The target was the small subunit of acetolactate synthase 2 from Gammaproteobacteria.

Target sequence: MKHTLFIVAKQRPEVLERLLRVTRHRGFSIINMQVHLNDEGLIEVNMQVQSARAVTLLSNQLDKLIDVTCCEVLNNANSAHCANE

Starting nanobody, numbered sequentially along the chain: QVQLQESGGGLVQAGDSLRLSCAASGRTLNIKAMGWFRQAPGKEREFVAASYAYNSYADSVKGRFTISRNNAKNTVYLQMNSLKPEDTAVYYCVASEKYLFGTMKYESGYDYWGQGTQVTVSS

Co-folded model of the target and the binder:
Amino acid sequence: MKHTLFIVAKQRPEVLERLLRVTRHRGFSIINMQVHLNDEGLIEVNMQVQSARAVTLLSNQLDKLIDVTCCEVLNNANSAHCANE
Amino acid sequence: QVQLQESGGGLVQAGDSLRLSCAASGRTLNIKAMGWFRQAPGKEREFVAASYAYNSYADSVKGRFTISRNNAKNTVYLQMNSLKPEDTAVYYCVASEKYLFGTMKYESGYDYWGQGTQVTVSS
Repeated sequence: MKHTLFIVAKQRPEVLERLLRVTRHRGFSIINMQVHLNDEGLIEVNMQVQSARAVTLLSNQLDKLIDVTCCEVLNNANSAHCANE
Repeated sequence: QVQLQESGGGLVQAGDSLRLSCAASGRTLNIKAMGWFRQAPGKEREFVAASYAYNSYADSVKGRFTISRNNAKNTVYLQMNSLKPEDTAVYYCVASEKYLFGTMKYESGYDYWGQGTQVTVSS
């Protein structure tokens, strides 16, 4: 099953490495990944993953990372998790 | 479809403040971003500010303008302080139902546009 995640994180030296490591460790293969660095000290990541496992196993772990400010599985019923208030 | 209604424009003097508001209406709204572009006479439209997964500002307005959003009302606000004559422009509210991913400061990131409200700052 393929899923797309949208992730916002702080620009720290190791944050992308940590995202990749968690994704691999949870048993998800990365099919496509785009990263946009902005001038506000943040990165936006659009990552397409594939696994037989439930994507919430990955998204919940990524959302708990200290540098990750939000993680949303796109086309989820509650898709406003990363919207700022 | 999403419809945007701006309010709060007007004529003020340099150093004054104004607050712009913009409300989105429509069916089944899932607004990921709201923001403002402006166009001064004879110039291209330019990005001003956006409320998204994080807030962002054009360099020319940083420290003077503050964007905020009420998601329950699908309404965005732009508090404009220390106004200068060069802030004179038509201000357009914009909105997107998609995460922008690198298109925040570009017109192409936004599918919905208001009709604009005039802000005039006299010296």

All structures and binding outcomes here were computed, and none was measured in an assay.

## Mutant 1

The binder's Tyr52 was changed to Leu and Asn55 to Gln, both in CDR2. Tyr52 had packed against and hydrogen-bonded to target Glu44, with a backbone bond to Asn84, while Asn55 grazed Glu40. Predicted binding was greatly reduced, and no reliable pose emerged. Leucine lacks tyrosine's ring and hydroxyl, a plausible cause, though Gln55 may have contributed.

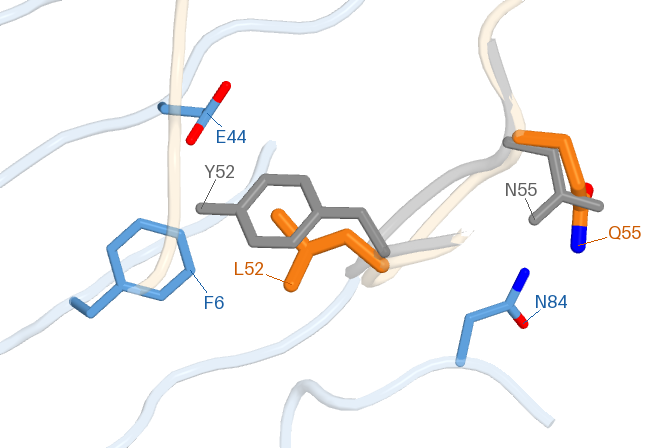
Tyr52 to Leu and Asn55 to Gln on the earlier pose near target Phe6, Glu44 and Asn84, with old side chains gray, new ones orange and target residues blue. Each close-up shows one of several predicted models, with close polar atoms joined by dashes; the text follows the consensus of the predictions, so the two can differ.

## Mutant 2

Ser51, which brushed target Asn84, became Arg, and Tyr52, beside target Glu44, became Gln. This variant of the starting design was a much weaker predicted binder and could not be placed with confidence. Glutamine can hydrogen-bond but may not have replaced the ring's packing, and the long arginine may also have interfered.

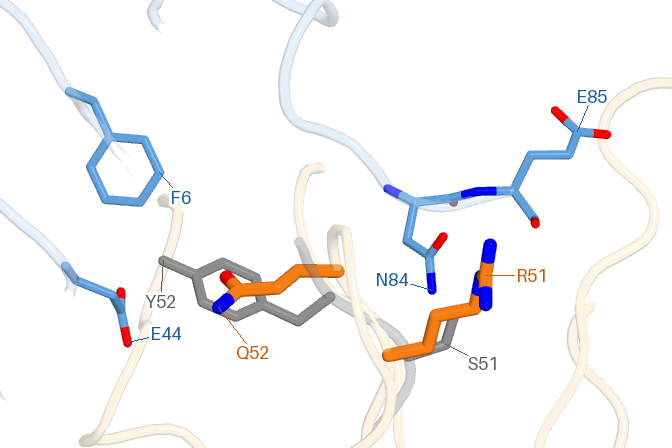
Ser51 to Arg and Tyr52 to Gln on the earlier pose, near target Phe6, Glu44, Asn84 and Glu85.

## Mutant 3

Tyr54 to Arg was paired with Phe101 to Tyr in CDR3. Tyr54 had hydrogen-bonded to target Asn38 and Glu44 and packed on them, Glu40 and Leu42. Phe101 lay across target strand residues Gln34 to His36 and Glu44 to Asn46, its backbone bonded to Glu44. Relative to the start, the pair made a far poorer binder in the model, with no dependable pose. Either the lost ring or the added hydroxyl could have disturbed packing.

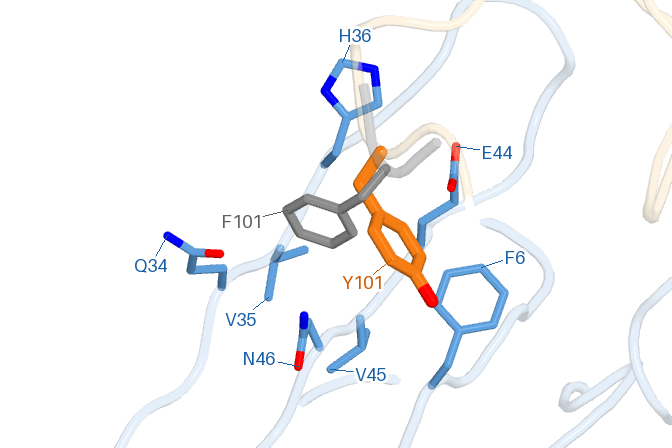
Phe101 to Tyr on the earlier pose, near target Phe6, Gln34 to His36 and Glu44 to Asn46.

## Mutant 4

Asn55, in marginal contact with target Glu40, was changed to Ser. Carrying this substitution, the binder was impaired in predicted binding and lacked a trustworthy pose. So slight a contact did not explain the loss.

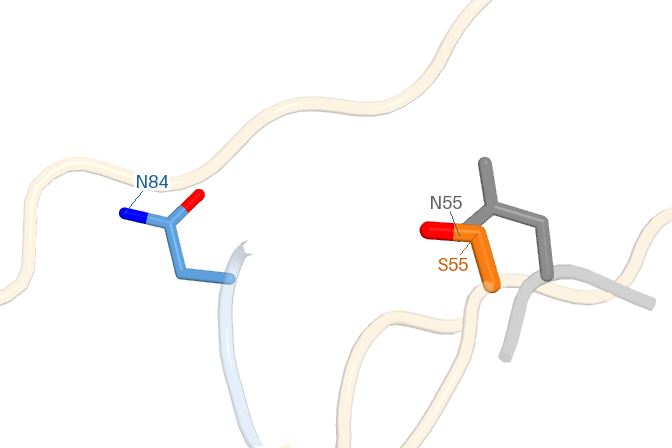
Asn55 to Ser, near target Asn84.

## Mutant 5

Lys32 to Tyr in CDR1 was combined with Phe101 to Leu on the target's strands. Lys32 had formed a salt bridge with target Glu72 and hydrogen bonds with Ser79. Incorporating both reduced predicted affinity and left the pose uncertain. Tyrosine cannot form the salt bridge and leucine offers less surface than phenylalanine, so both may have mattered.

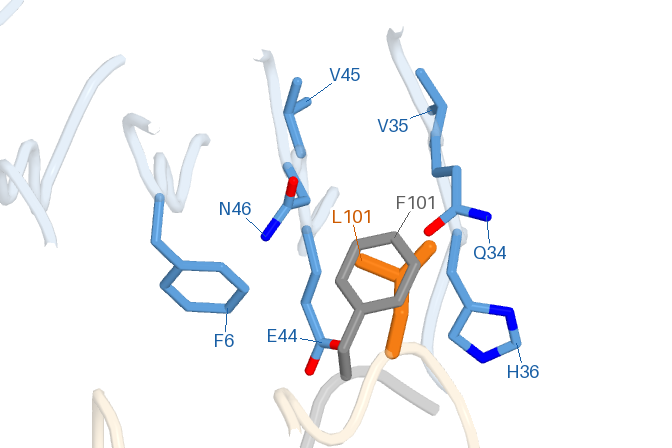
Phe101 to Leu, near target Phe6, Gln34 to His36 and Glu44 to Asn46.

## Mutant 6

Asn55, at the edge of target Glu40, became Trp, and the strand-covering Phe101 became Met. The modelled interaction was reinforced, and this mutant became the best design so far. Trp55 packed on target Asn84. Met101 kept the backbone bond to Glu44 and reached Phe6, although it lost His36 and Val35. A broad ring and a flexible nonpolar chain may each have fitted better, but their effects were not separated.

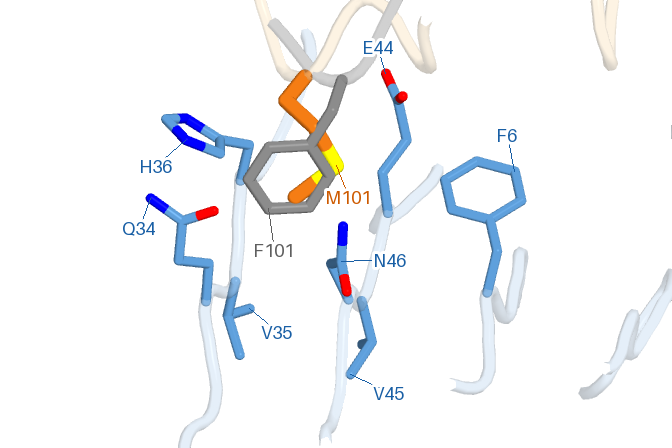
Phe101 to Met, near target Phe6, Gln34 to His36 and Glu44 to Asn46.

## Mutant 7

Trp55, against target Asn84, was returned to Asn, and Met101, spanning Phe6 and the neighbouring strands, became Leu. Predicted binding fell below that of the best design so far. Asn55 hydrogen-bonded to target Asn84, while Leu101 kept its backbone bond but lost Phe6 and Val45. Reduced packing at either position was a likely cause.

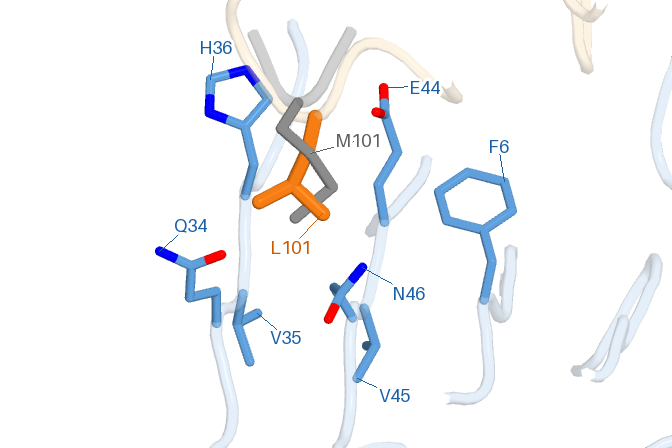
Met101 to Leu, near target Phe6, Gln34 to His36 and Glu44 to Asn46.

## Mutant 8

In CDR1, Asn30 was changed to Ile and Ile31 to Leu; neither had a steady target contact. This variant was a stronger predicted binder, and both substitutions were carried forward. Ile30 and Leu31 only brushed target His81 and Ala83, but the binder's Tyr99 gained hydrogen bonds to the backbone of Cys82 and Ala83. The benefit may have been indirect, through better seating of the target's C-terminal loop.

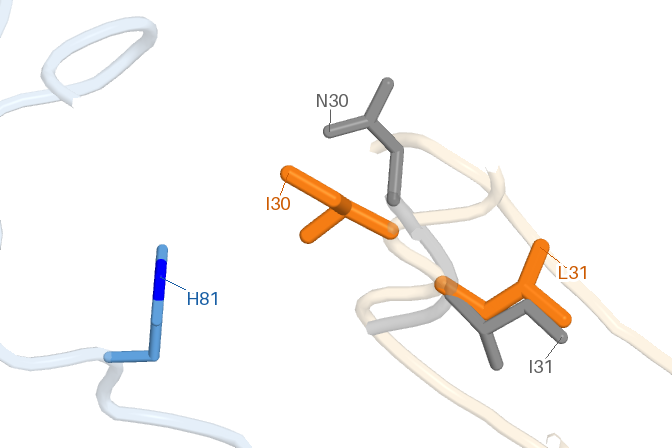
Asn30 to Ile and Ile31 to Leu, near target His81.

## Mutant 9

Tyr52, packed on and hydrogen-bonded to target Glu44, was changed to Trp. Relative to the best design so far, this made a much poorer predicted binder. Trp52 packed on target Phe6 and Glu44, but the hydrogen bond to Glu44 vanished, as did Met101's backbone bond to that residue. New contacts elsewhere did not compensate, suggesting that tyrosine's size and hydroxyl mattered beyond aromatic character alone.

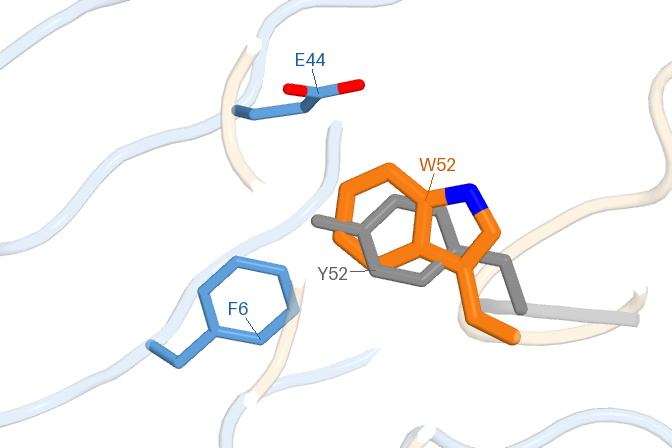
Tyr52 to Trp, near target Phe6 and Glu44.

## Mutant 10

Leu31 became Val and Leu100, in CDR3, became Phe. They had lightly touched target Ala83 and Glu44, respectively. Carrying both, the binder was severely impaired in computed binding. The new side chains also made only glancing contacts, but Tyr52 lost its packing on target Glu44, and Met101 lost Phe6 and its backbone bond to Glu44. The bulkier Phe100 may have displaced these neighbours, although Val31 could not be excluded.

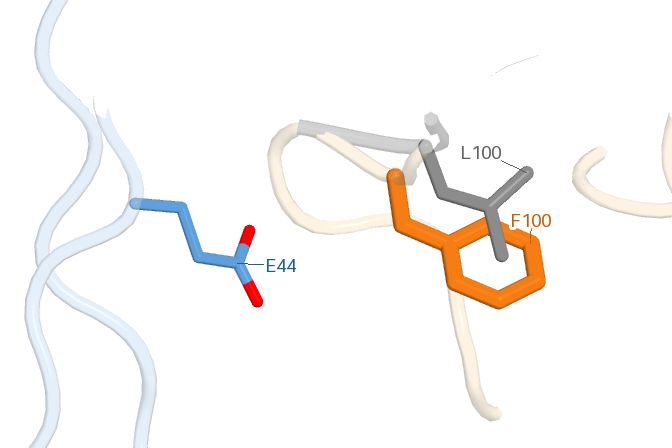
Leu100 to Phe, near target Glu44.

## Mutant 11

Ala53 in CDR2, packed on target Cys82, became Phe, and Lys105 in CDR3, salt-bridged to target Asp39, became Arg. Incorporating them left predicted affinity about the same, and neither was kept. Phe53 reached target Phe6, Val8, Leu42 and Glu44, whereas Arg105 held no steady contact and Tyr54 lost its Leu42 packing and Glu44 bond. Gains and losses may have cancelled.

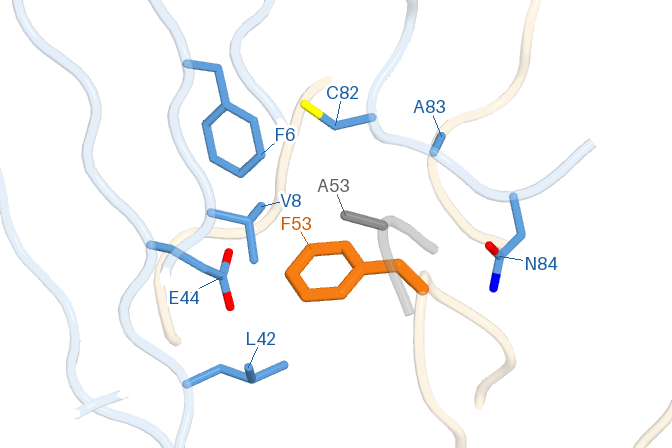
Ala53 to Phe, near target Phe6, Val8, Leu42, Glu44 and Cys82 to Asn84.

## Mutant 12

Trp55, then resting on target Glu85, became Asn, and Tyr99 in CDR3 became Arg. Tyr99 had packed on target Phe6, Glu72, Leu74 and Cys82 and hydrogen-bonded to Glu72 and the C-terminal loop backbone. The predicted interaction was undermined. Arg99 formed salt bridges with Glu72 and Glu85 but lost the Leu74 and Cys82 packing, and Tyr52 let go of Glu44. Charge pairing apparently did not make up for the two lost rings.

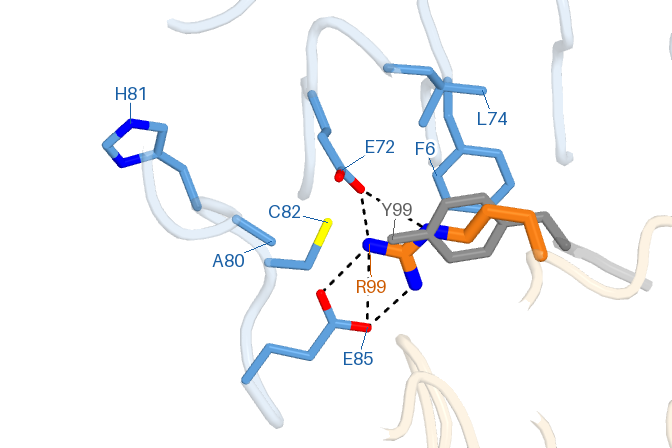
Tyr99 to Arg, near target Phe6, Glu72, Leu74, Cys82 and Glu85.

## Mutant 13

Lys32 to Tyr was combined with Tyr52 to Val, replacing partners of target Glu72 and Glu44, respectively. Predicted binding dropped sharply, and no convincing pose was found. Removing polar contacts with both glutamates was the probable reason.

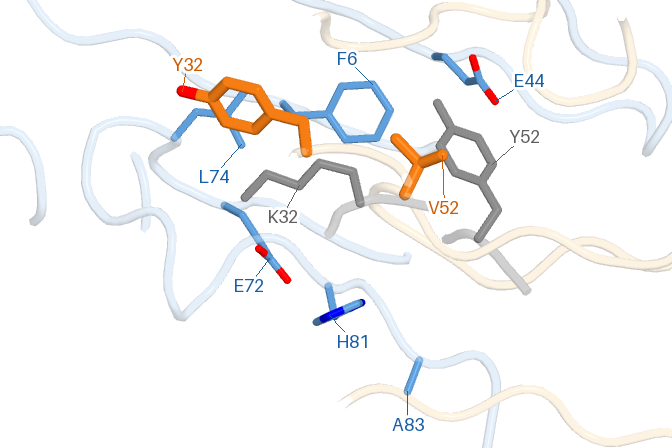
Lys32 to Tyr and Tyr52 to Val, near target Phe6, Glu44, Glu72 and Leu74.

## Mutant 14

Lys32, paired with target Glu72, became Glu, and Ala53, against target Cys82, became Ile. This variant was a far weaker predicted binder, and its pose shifted. Glu32 had no steady partner, Ile53 packed on target Phe6, Glu72 and Leu74, and Tyr52 lost Glu44. Repulsion between Glu32 and target Glu72 may have driven the shift, so isoleucine could not be judged separately.

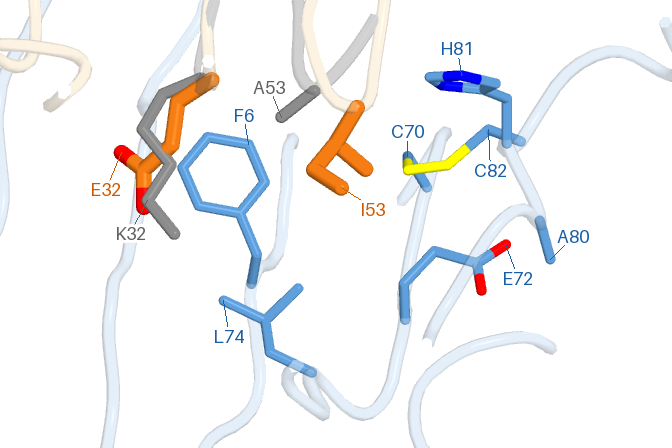
Lys32 to Glu and Ala53 to Ile, with the old binder on the new pose, near target Phe6, Glu72, Leu74 and Cys82.

## Mutant 15

Tyr99, which linked target Phe6, Glu72 and Leu74 with the C-terminal loop, became Gly, and Leu100, grazing target Glu44, became Arg. Relative to the best design so far, the mutant was a much poorer predicted binder with an unresolved pose. Glycine removed a well-connected side chain and probably loosened CDR3, while arginine's contribution was unclear.

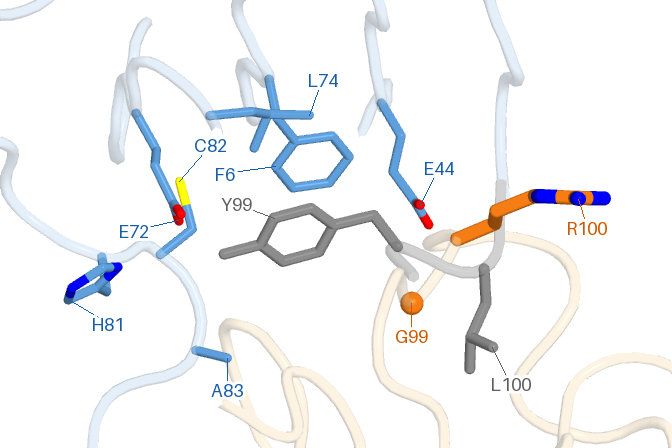
Tyr99 to Gly and Leu100 to Arg on the earlier pose, near target Phe6, Glu44, Glu72, Leu74 and Cys82.

## Mutant 16

Met101, lying across target Phe6 and the adjacent strands, became Asn, and Lys105, paired with target Asp39, became Tyr. Carrying these, the binder was heavily impaired in predicted binding and adopted a different pose. Asn101 met target Glu72 and Ala80, and Tyr105 skimmed Asn75. A short polar residue probably could not hold the strand surface, and the lost salt bridge may have added to this.

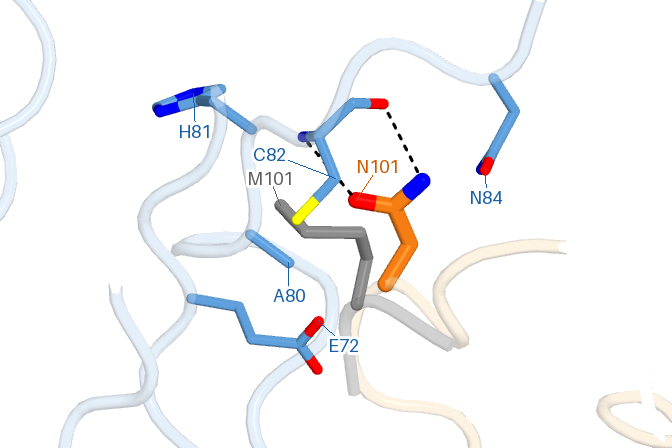
Met101 to Asn, with the old binder on the new pose, near target Glu72, Ala80 to Cys82 and Asn84.

## Mutant 17

Ala53, packed on target Cys82, was changed to Val. Incorporating it boosted predicted affinity, and it was kept. Val53 retained Cys82 and added target Phe6 and Val8. Modest extra bulk appeared to fill this hydrophobic patch, outweighing Tyr54's loss of Leu42 packing and of hydrogen bonds to target Asn38 and Glu44.

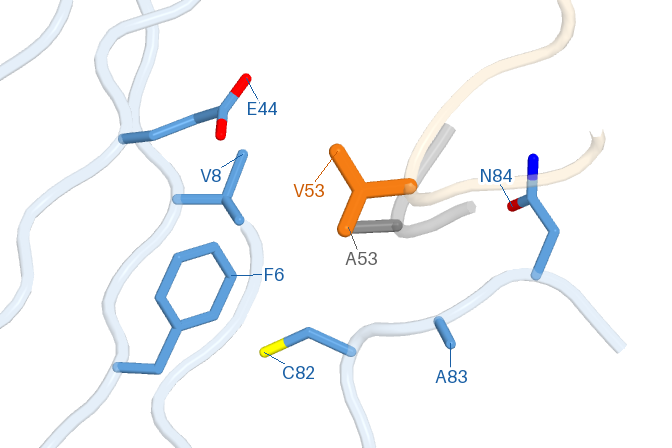
Ala53 to Val, near target Phe6, Val8, Glu44 and Cys82 to Asn84.

## Final design

The best design overall carried Asn30 to Ile, Ile31 to Leu, Ala53 to Val, Asn55 to Trp and Phe101 to Met. It was predicted to bind far better than the start, with a confidently modelled interface.

Final sequence: QVQLQESGGGLVQAGDSLRLSCAASGRTLILKAMGWFRQAPGKEREFVAASYVYWSYADSVKGRFTISRNNAKNTVYLQMNSLKPEDTAVYYCVASEKYLMGTMKYESGYDYWGQGTQVTVSS

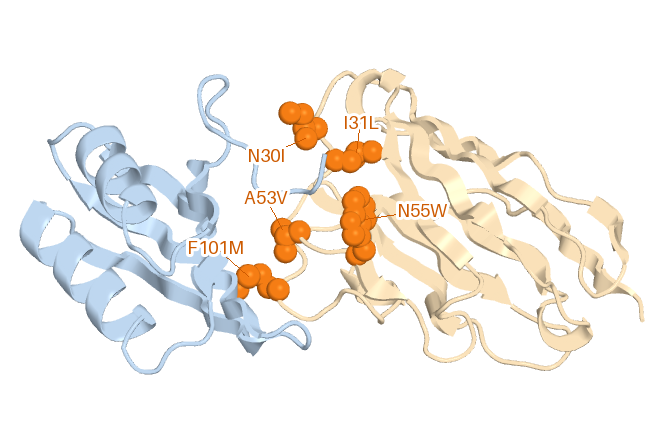
The final complex, with the target pale blue, the binder pale orange and side chains that differ from the start as orange spheres.

## What the predictions favored

The predictions favored nonpolar packing around target Phe6, together with polar contacts to Glu44 and Glu72. On the binder, this meant Tyr52 against Glu44, Tyr99 between Glu72 and the C-terminal loop, and a positive Lys32 opposite Glu72. It also meant a compact hydrophobic Val53 against Phe6, Val8 and Cys82, and a flexible nonpolar Met101 across the strands, its backbone bonded to Glu44. Tyr54 covered target Asn38 and Glu40. Trp55 and the Ile30 and Leu31 pair suited the C-terminal loop, although each was introduced alongside another substitution.

The predictions disfavored replacing Tyr52, even with Trp, and shortening Asn55 to Ser. On the less direct evidence of paired substitutions, they also argued against removing or reversing the charge at 32, losing the ring at 54 or 99, enlarging Leu100, and placing a short polar residue at 101.